Scientist: The target is a protein annotated as "Thiol-disulfide isomerase and thioredoxins".

Target sequence: MTEIQILLAFMRQSKRKSIKRSSLERWFETNDYWIKERQLKLFQQLQRSKVLRIMENGEIIRVEAMQEYFMLFDYMQTQRKSQLAKDQLKRWIAEQSAWHAKKTERLIRQLHCTETMKVTEFGVVISHEKQKKGENGWQKVQQIRA

Starting minibinder: SEAERLLREAKRLMYKLFEIYDDDDDDDDDDDDEKEALIREIIRLMKRILNSGDASDSIRFQVRFMYEFFDEDELEELQ

Predicted structure:
């Protein structure tokens, strides 16, 4: 297993959607496996990962657990909107009757760690063509369907 | 269209998968098989959409967005 797969397994087993950098560093200290060379490998893998994202505050989040982000994207697609103003976003959040304040905070954190949707001072926007023009994602999808 | 129908089904399954993840206090052991079955079916549907030839650019963009939620190893296991 690679270093990133070990972190994924730990986060899945401990039911963590995310892990703070300080918690991660404490985890490294309680496990002899995580010598400094392996820690470096992990962070190199995280820079390339599609399943774990590093937020600006250093927290690492599992993309597969980012349901609030998916819901907002889905809503914007069904409304054919590439952006929402801040008050439109607040209204949509208020319409999510099952949402607690914790889910709203999760959404904001999720939005700060993705390239597809970005938070601006005026709201949220979808960035269509931020994908690398090497078409990395597309090339893999095309190979899979063949 | 068929691509639209398949996309709606894939999204429905995505929401079921998220219900499993959203129940934080649980019962992970039993859910692993259910999660894996959902993931396999979602990926199967996404592949069908991209191979169908009638998917609009909007539909294709949404499928690419959904691929962000899956590990490359998971994608390869379904080959």
């Amino acid at each position: 297993m690679t270093e990133i797969q070990i972190l994924l397994a730990f986060m899945r087993q401990s039911k963590r959607k995310s892990i703070k950098r300080s918690s991660l560093e404490r985890w490294f200290e309680t496990n002899d496996y995580w010598i400094k060379e392996r820690q470096l490998k992990l962070f190199q893998q995280l820079q390339r990962s599609k399943v774990l994202r590093i937020m600006e505050n250093g927290e690492i989040i599992r993309v597969e657990a980012m349901q609030e982000y998916f819901m907002l994207f889905d809503y914007m697609q069904t409304q054919r909107k590439s952006q929402l103003a801040k008050d439109q976003l607040k209204r949509w959040i208020a319409e999510q009757s099952a949402w607690h304040a914790k889910k709203t905070e999760r959404l904001i954190r999720q939005l700060h760690c993705t390239e597809t949707m970005k938070v601006t001072e005026f709201g949220v926007v979808i960035s269509h063509e931020k994908q690398k023009k090497g078409e990395n994602g597309w090339q893999k999808v095309q190979q899979i369907r063949a | 269209s068929e691509a639209e129908r398949l996309l709606r089904e894939a999204k429905r399954l995505m929401y079921k998968l998220f219900e499993i993840y959203d129940d934080d206090d649980d019962d992970d052991d039993d859910d692993d098989d259910e999660k894996e079955a959902l993931i396999r079916e979602i990926i199967r549907l996404m592949k069908r959409i991209l191979n169908s030839g009638d998917a609009s650019d909007s539909i294709r963009f949404q499928v690419r967005f959904m691929y962000e939620f899956f590990d490359e190893d998971e994608l390869e296991e379904l080959q």

All structures and outcomes here are computed predictions about the interface, not measurements.

The first design combines M14L and E72F. Binder Met14 rests against target Phe70, and binder Glu72 forms a salt bridge with target Lys50. What happens?

Colleague: It is predicted to bind far worse, so the starting design remains our reference, the best so far. Leu14 still meets Phe70, but Phe72 finds no steady partner and the binder shifts. Losing the salt bridge may contribute, though the mutations' effects can't be separated.

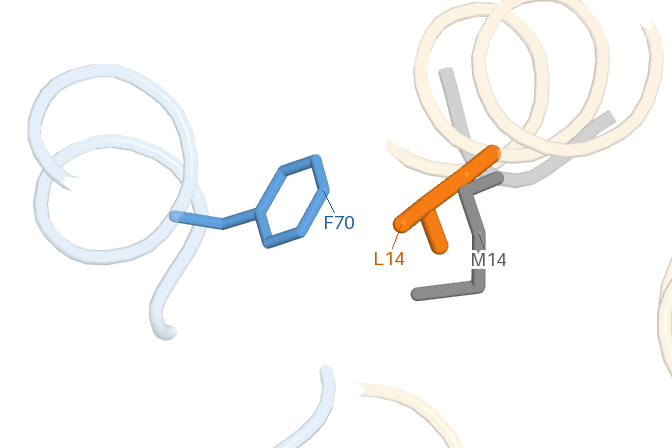
M14L beside target Phe70, with the old side chain gray, the new one orange and target residues blue. In every panel, a dashed line is a polar contact in that particular model; a bond that most other predictions lack is treated as absent in the text.

Scientist: What about Y21L with E68Q? Binder Tyr21 lies against target Glu64 and hydrogen-bonds to it, while binder Glu68 hydrogen-bonds to target Thr116.

Colleague: The pair is expected to help, and this becomes the reference. In a shifted pose, Leu21 only grazes Glu64, while Gln68 contacts target Tyr69 and hydrogen-bonds to it. A neutral amide may suit that aromatic neighbor better than a charge, but either mutation could be responsible.

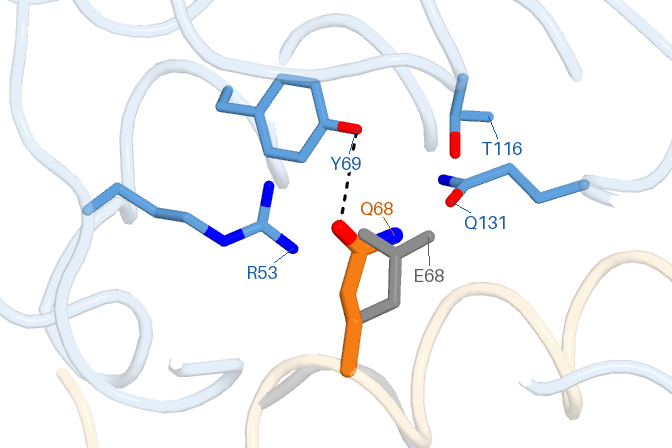
E68Q among target Arg53, Tyr69, Thr116 and Gln131.

Scientist: Next come F18Q and Q68M. Binder Phe18 touches target Gln67 and Phe70, and Gln68 has that bond to target Tyr69.

Colleague: Together they are predicted to destabilize the complex greatly, and neither is kept. The binder can't be placed reliably, so its new contacts are unknown. Removing both an aromatic contact and a hydrogen bond plausibly costs too much.

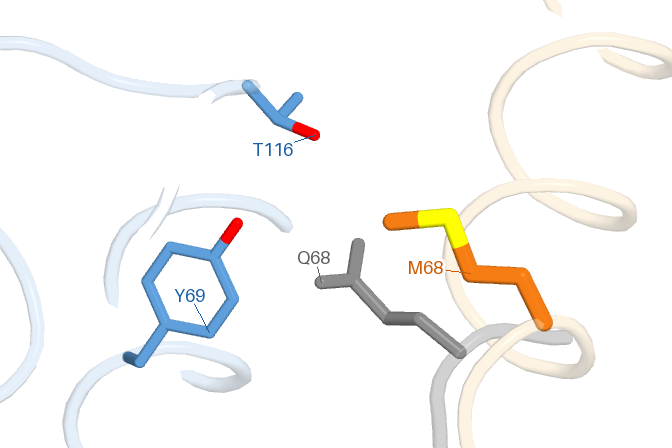
Q68M laid onto the reference pose, near target Tyr69 and Thr116.

Scientist: And Y15F with R64Q? Binder Tyr15 sits against target Phe70 and Met71 and hydrogen-bonds to Asp74. Binder Arg64 has no steady partner.

Colleague: That design is predicted to bind worse and is dropped. The pose moves, Phe15 retains only Phe70, and Gln64 stays unengaged. The missing hydroxyl is the likeliest cause, since phenylalanine can't make the bond to Asp74.

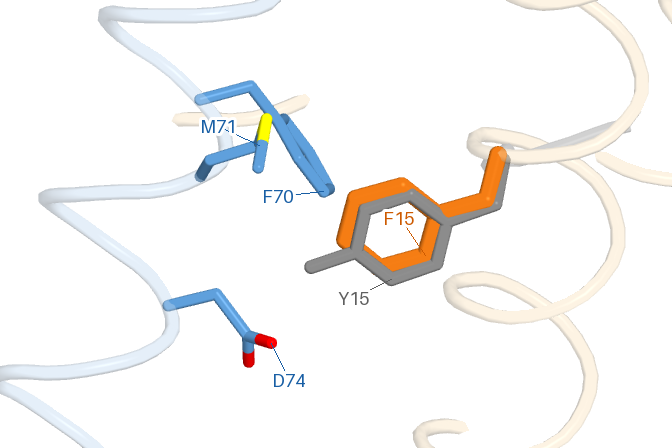
Y15F with target Phe70, Met71 and Asp74.

Scientist: How do F69D and D71S fare? Binder Phe69 nestles against target Met66, Tyr69 and Phe70, while Asp71, in a binder loop, makes no lasting contact.

Colleague: They are expected to hurt badly, so the reference stands. No dependable pose emerges. I suspect Asp69, because burying a charge against hydrophobic side chains is costly, although Ser71 could contribute.

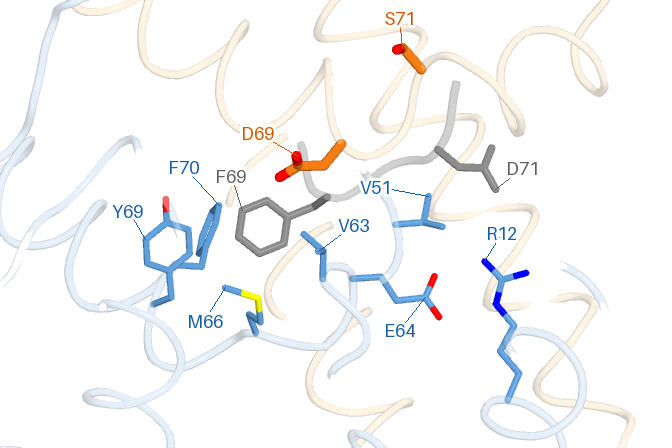
F69D and D71S laid onto the reference pose, with target residues including Val51, Met66, Tyr69 and Phe70.

Scientist: Take F61L with D73F. Binder Phe61 contacts target Phe73, Ile126 and His128, and binder Asp73 currently holds nothing steadily.

Colleague: These are predicted to weaken binding sharply and are discarded. The binder moves, Leu61 just brushes target Phe73 and His128, and the new phenylalanine finds no partner. Leucine may be too small to cover the patch the ring occupies.

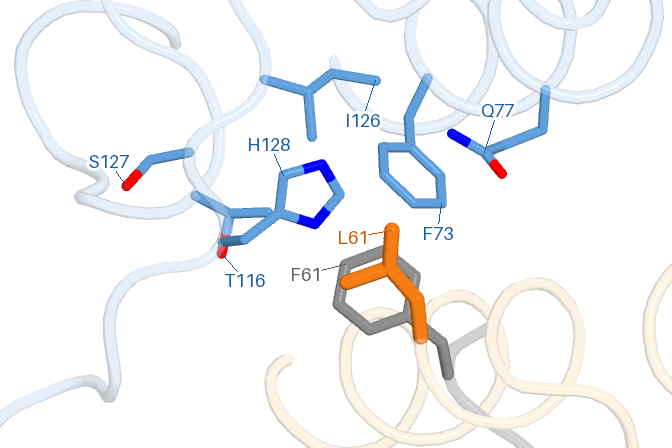
F61L with target residues including Phe73, Ile126 and His128.

Scientist: What does F65V do alone? Phe65, in the binder's third helix, touches target Tyr69, Phe70, Phe73 and Thr116.

Colleague: It is predicted to destabilize the complex, so Phe65 stays. In the altered pose Val65 reaches only Phe73. A short, branched side chain probably can't span this aromatic surface, and valine is also less comfortable in helices.

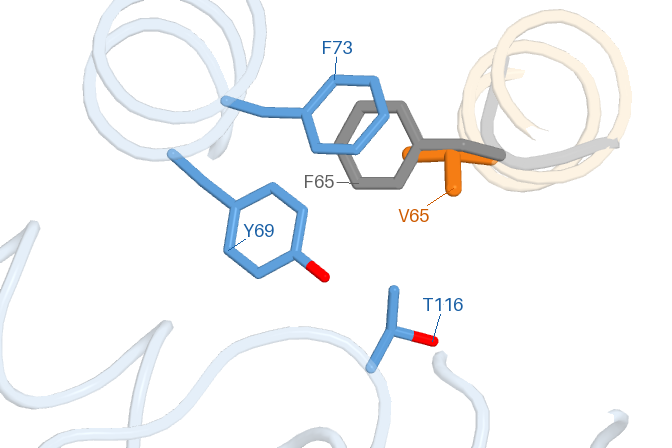
F65V near target Tyr69, Phe73 and Thr116, with the old binder laid onto the new pose.

Scientist: Then D25N with D57W? Neither binder aspartate, in the acidic loop and third helix respectively, has a steady target contact.

Colleague: Predicted binding is about the same, and the reference is unchanged. Asn25 skims target Lys15, and Trp57 leans on target His128. An added contact need not bring a net gain.

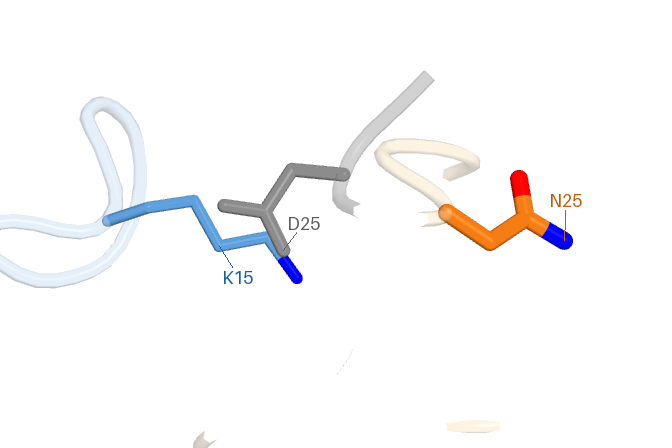
D25N beside target Lys15.

Scientist: F18Y adds a hydroxyl to the binder ring lying against target Gln67 and Phe70. What follows?

Colleague: The design is predicted to bind much worse, so Phe18 stays. Tyr18 touches the same residues, though the pose shifts. Those contacts don't explain the loss; perhaps the site accommodates a polar hydroxyl poorly.

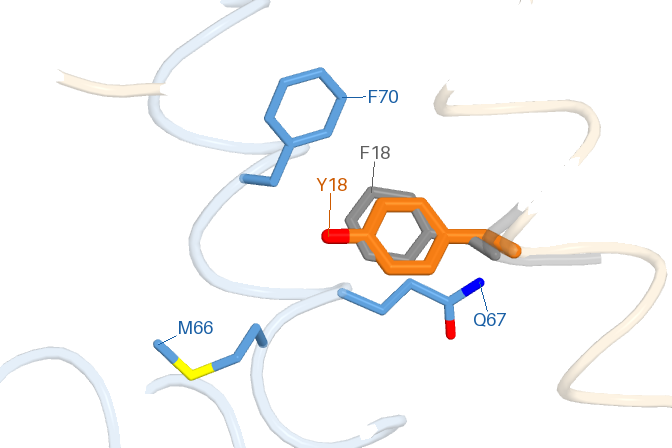
F18Y near target Met66, Gln67 and Phe70, with the old binder laid onto the new pose.

Scientist: Consider D22E and D24Y. Binder Asp22 forms a salt bridge with target Lys17, while binder Asp24 has no regular partner.

Colleague: They are predicted to strengthen binding, and both enter the reference. Glu22 keeps the bridge and also touches target Glu64, while Tyr24 makes no steady contact. Glutamate's extra reach may improve the fit despite the nearby like charge, but its effect isn't isolated.

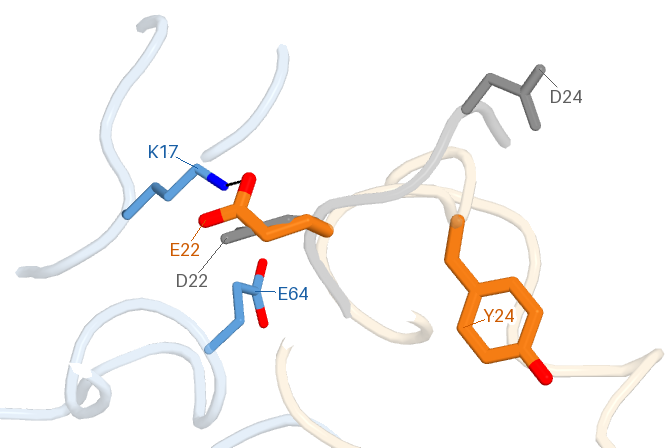
D22E and D24Y with target Lys17 and Glu64, the old binder laid onto the new pose.

Scientist: What about Y15M alone, replacing the binder tyrosine that meets target Phe70, Met71 and Asp74?

Colleague: That is expected to hurt a great deal and isn't kept. Met15 touches target Gln67, Phe70 and Met71, but the Asp74 hydrogen bond disappears, and the shifted binder loses contacts with target Val63. Both replacements of Tyr15 lack its hydroxyl, suggesting that this bond helps position the first helix.

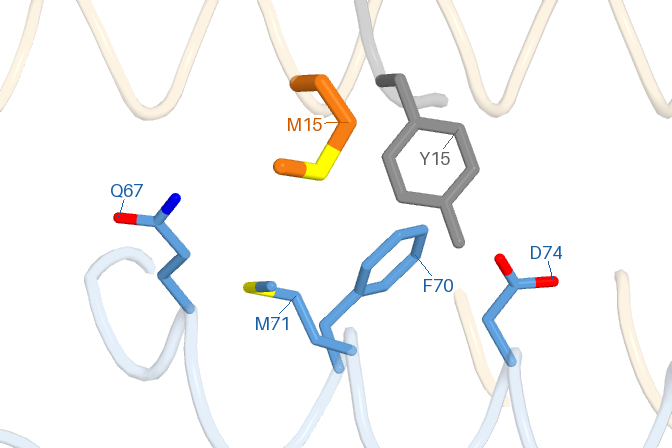
Y15M among target Gln67, Phe70, Met71 and Asp74.

Scientist: Now L50M with Q62F. Binder Leu50 has no steady target contact, and binder Gln62 rests against target Phe73 and Gln77.

Colleague: The pair is predicted to weaken binding, so the reference holds. Met50 stays unengaged, while Phe62 adds target Phe70 and Asp74 to its neighbors. However, the pose changes, and binder Phe18 and Leu21 leave target Val63. The bulkier ring may gain its contacts at the first helix's expense.

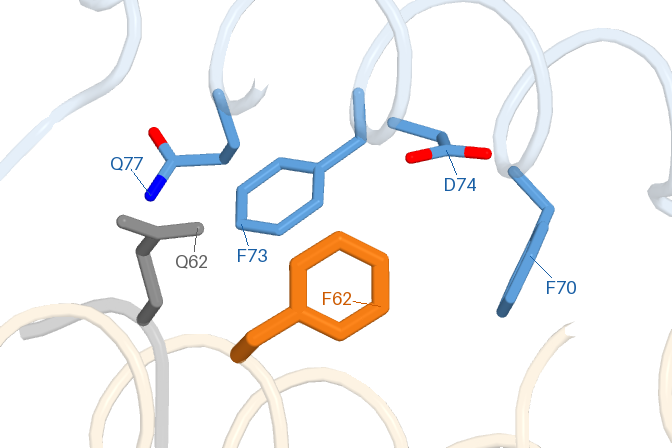
Q62F among target Phe70, Phe73, Asp74 and Gln77.

Scientist: And L21M with D73N? In this reference, binder Leu21 touches target Val63 and Glu64, and binder Asp73 forms a salt bridge with target Arg48.

Colleague: This design is predicted to bind far worse and is set aside. Met21 keeps only Val63, and Asn73 hardly reaches Arg48. Salt bridges to target Lys17 and Lys50 vanish too. Lost charge pairing is a plausible cause, though Met21 may share the blame.

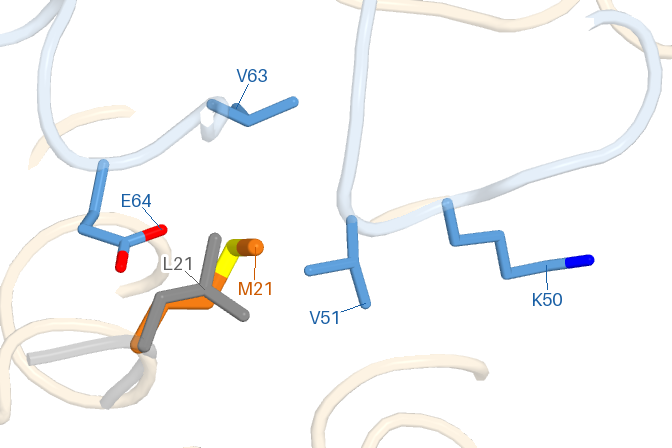
L21M with target Lys50, Val51, Val63 and Glu64.

Scientist: How about E22Q and D27E? Binder Glu22 pairs with target Lys17 and touches Glu64, and binder Asp27 pairs with target Arg12.

Colleague: They are expected to make little difference, and neither is carried forward. Gln22 gives up the bridge but hydrogen-bonds to target Gln67 and still touches Glu64. Glu27 preserves the Arg12 pairing. The gains and losses may cancel.

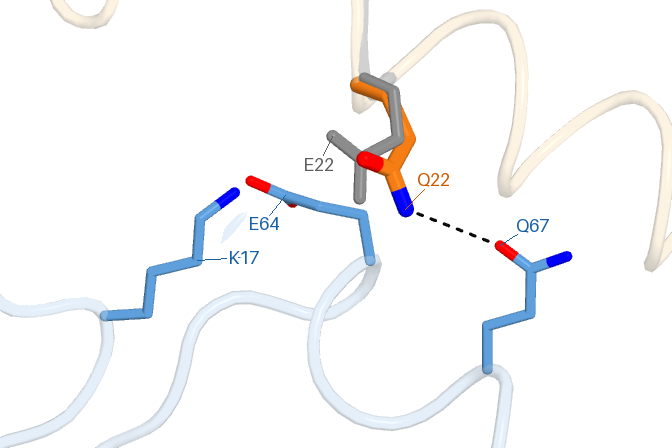
E22Q near target Lys17, Glu64 and Gln67.

Scientist: What happens with Y67F? Tyr67, in the binder's third helix, has no lasting target contact.

Colleague: Predicted binding is essentially unchanged, so the reference keeps Tyr67. Phe67 has no steady partner either, although binder Phe61 and Arg64 now touch target Gln131. This hydroxyl appears dispensable.

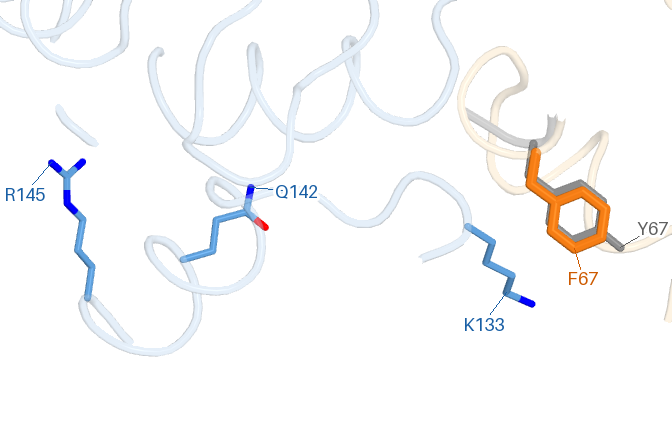
Y67F with target Lys133, Gln142 and Arg145.

Scientist: And Y67H with D73N, changing that same tyrosine and the binder aspartate paired with target Arg48?

Colleague: These are predicted to destabilize the complex severely and are dropped. His67 is unengaged, Asn73 only brushes Arg48, and binder Asp71 loses its bridge to target Lys50. Both designs containing D73N lose these same bridges, which points to Asp73's charge, although that mutation never appears alone.

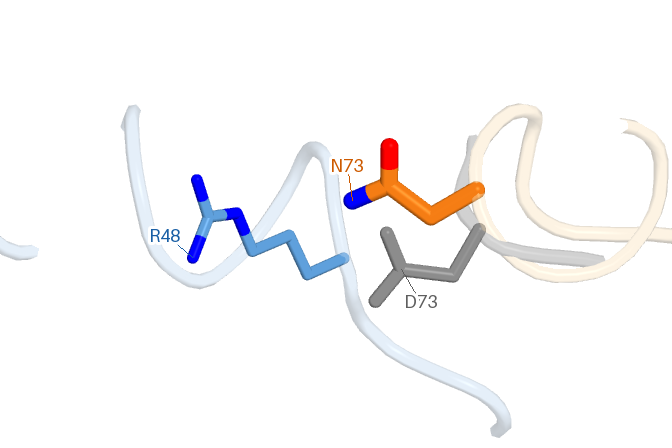
D73N beside target Arg48.

Scientist: What about D71P? Binder Asp71, in the loop before the fourth helix, touches target Arg48 and makes that bridge to Lys50.

Colleague: It is predicted to stabilize the complex and joins the reference. Pro71 fits against target Arg48, Ser49 and Lys50, while binder Glu36 takes over pairing with Lys50. Binder Glu72 loses a backbone hydrogen bond to target Gln47. Proline's rigid ring may hold the loop in a shape that suits this surface.

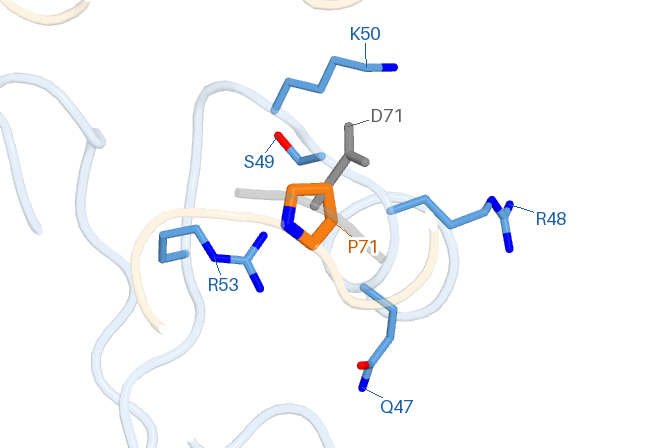
D71P among target Gln47, Arg48, Ser49, Lys50 and Arg53.

Scientist: And P71L, replacing that proline against target Arg48, Ser49 and Lys50?

Colleague: Leucine is predicted to weaken binding greatly, so proline stays. Leu71 finds no steady partner, and the binder shifts, gaining contact with target Ile144 but losing its Glu22 bridge to target Lys17. That suggests loop shape matters more here than hydrophobicity.

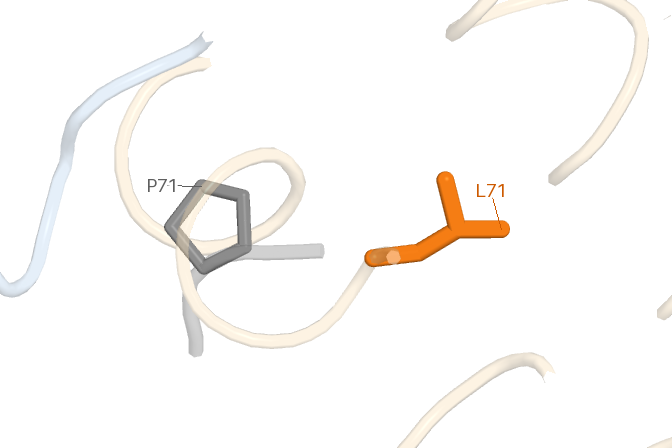
P71L with the old binder laid onto the new pose and no target residue close enough to draw.

Scientist: Which design is best overall?

Colleague: The one carrying Y21L, D22E, D24Y, E68Q and D71P. It is predicted to bind far better than the start, with a confidently modelled interface.

Final sequence: SEAERLLREAKRLMYKLFEILEDYDDDDDDDDDEKEALIREIIRLMKRILNSGDASDSIRFQVRFMYQFFPEDELEELQ

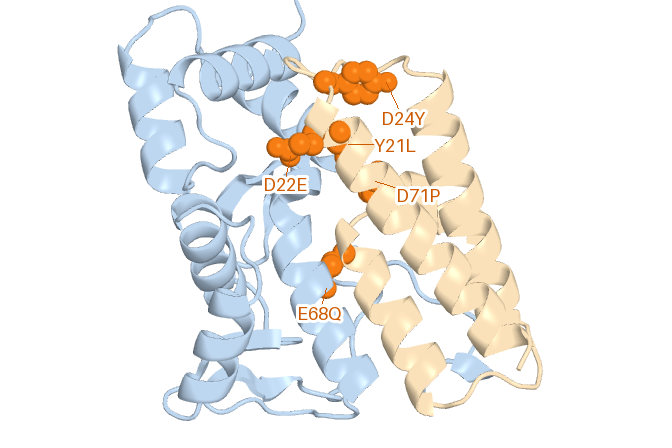
The final complex, with the target pale blue, the binder pale orange and side chains that differ from the start as orange spheres.

Scientist: So what does this target want from a binder?

Colleague: The predictions favor aromatic side chains against the target helix bearing Met66, Tyr69, Phe70 and Phe73. On the binder, that means phenylalanine at 18 and 65, probably also at 61 and 69, and tyrosine at 15 to hydrogen-bond with target Asp74. Glutamine appears to suit binder positions 62 and 68, and proline suits 71.

Around that core, they favor acidic binder residues facing basic target ones: Glu22 with Lys17, Asp26 with Arg12, and Glu36 and Glu74 with Lys50. Individual bridges seem exchangeable when another contact compensates.

They argue against shrinking the core aromatics, adding polarity at binder positions 18 or 69, and putting leucine at 71. More tentatively, since those mutations come in pairs, they disfavor a bulky ring at binder position 62 and removing the charge at 73.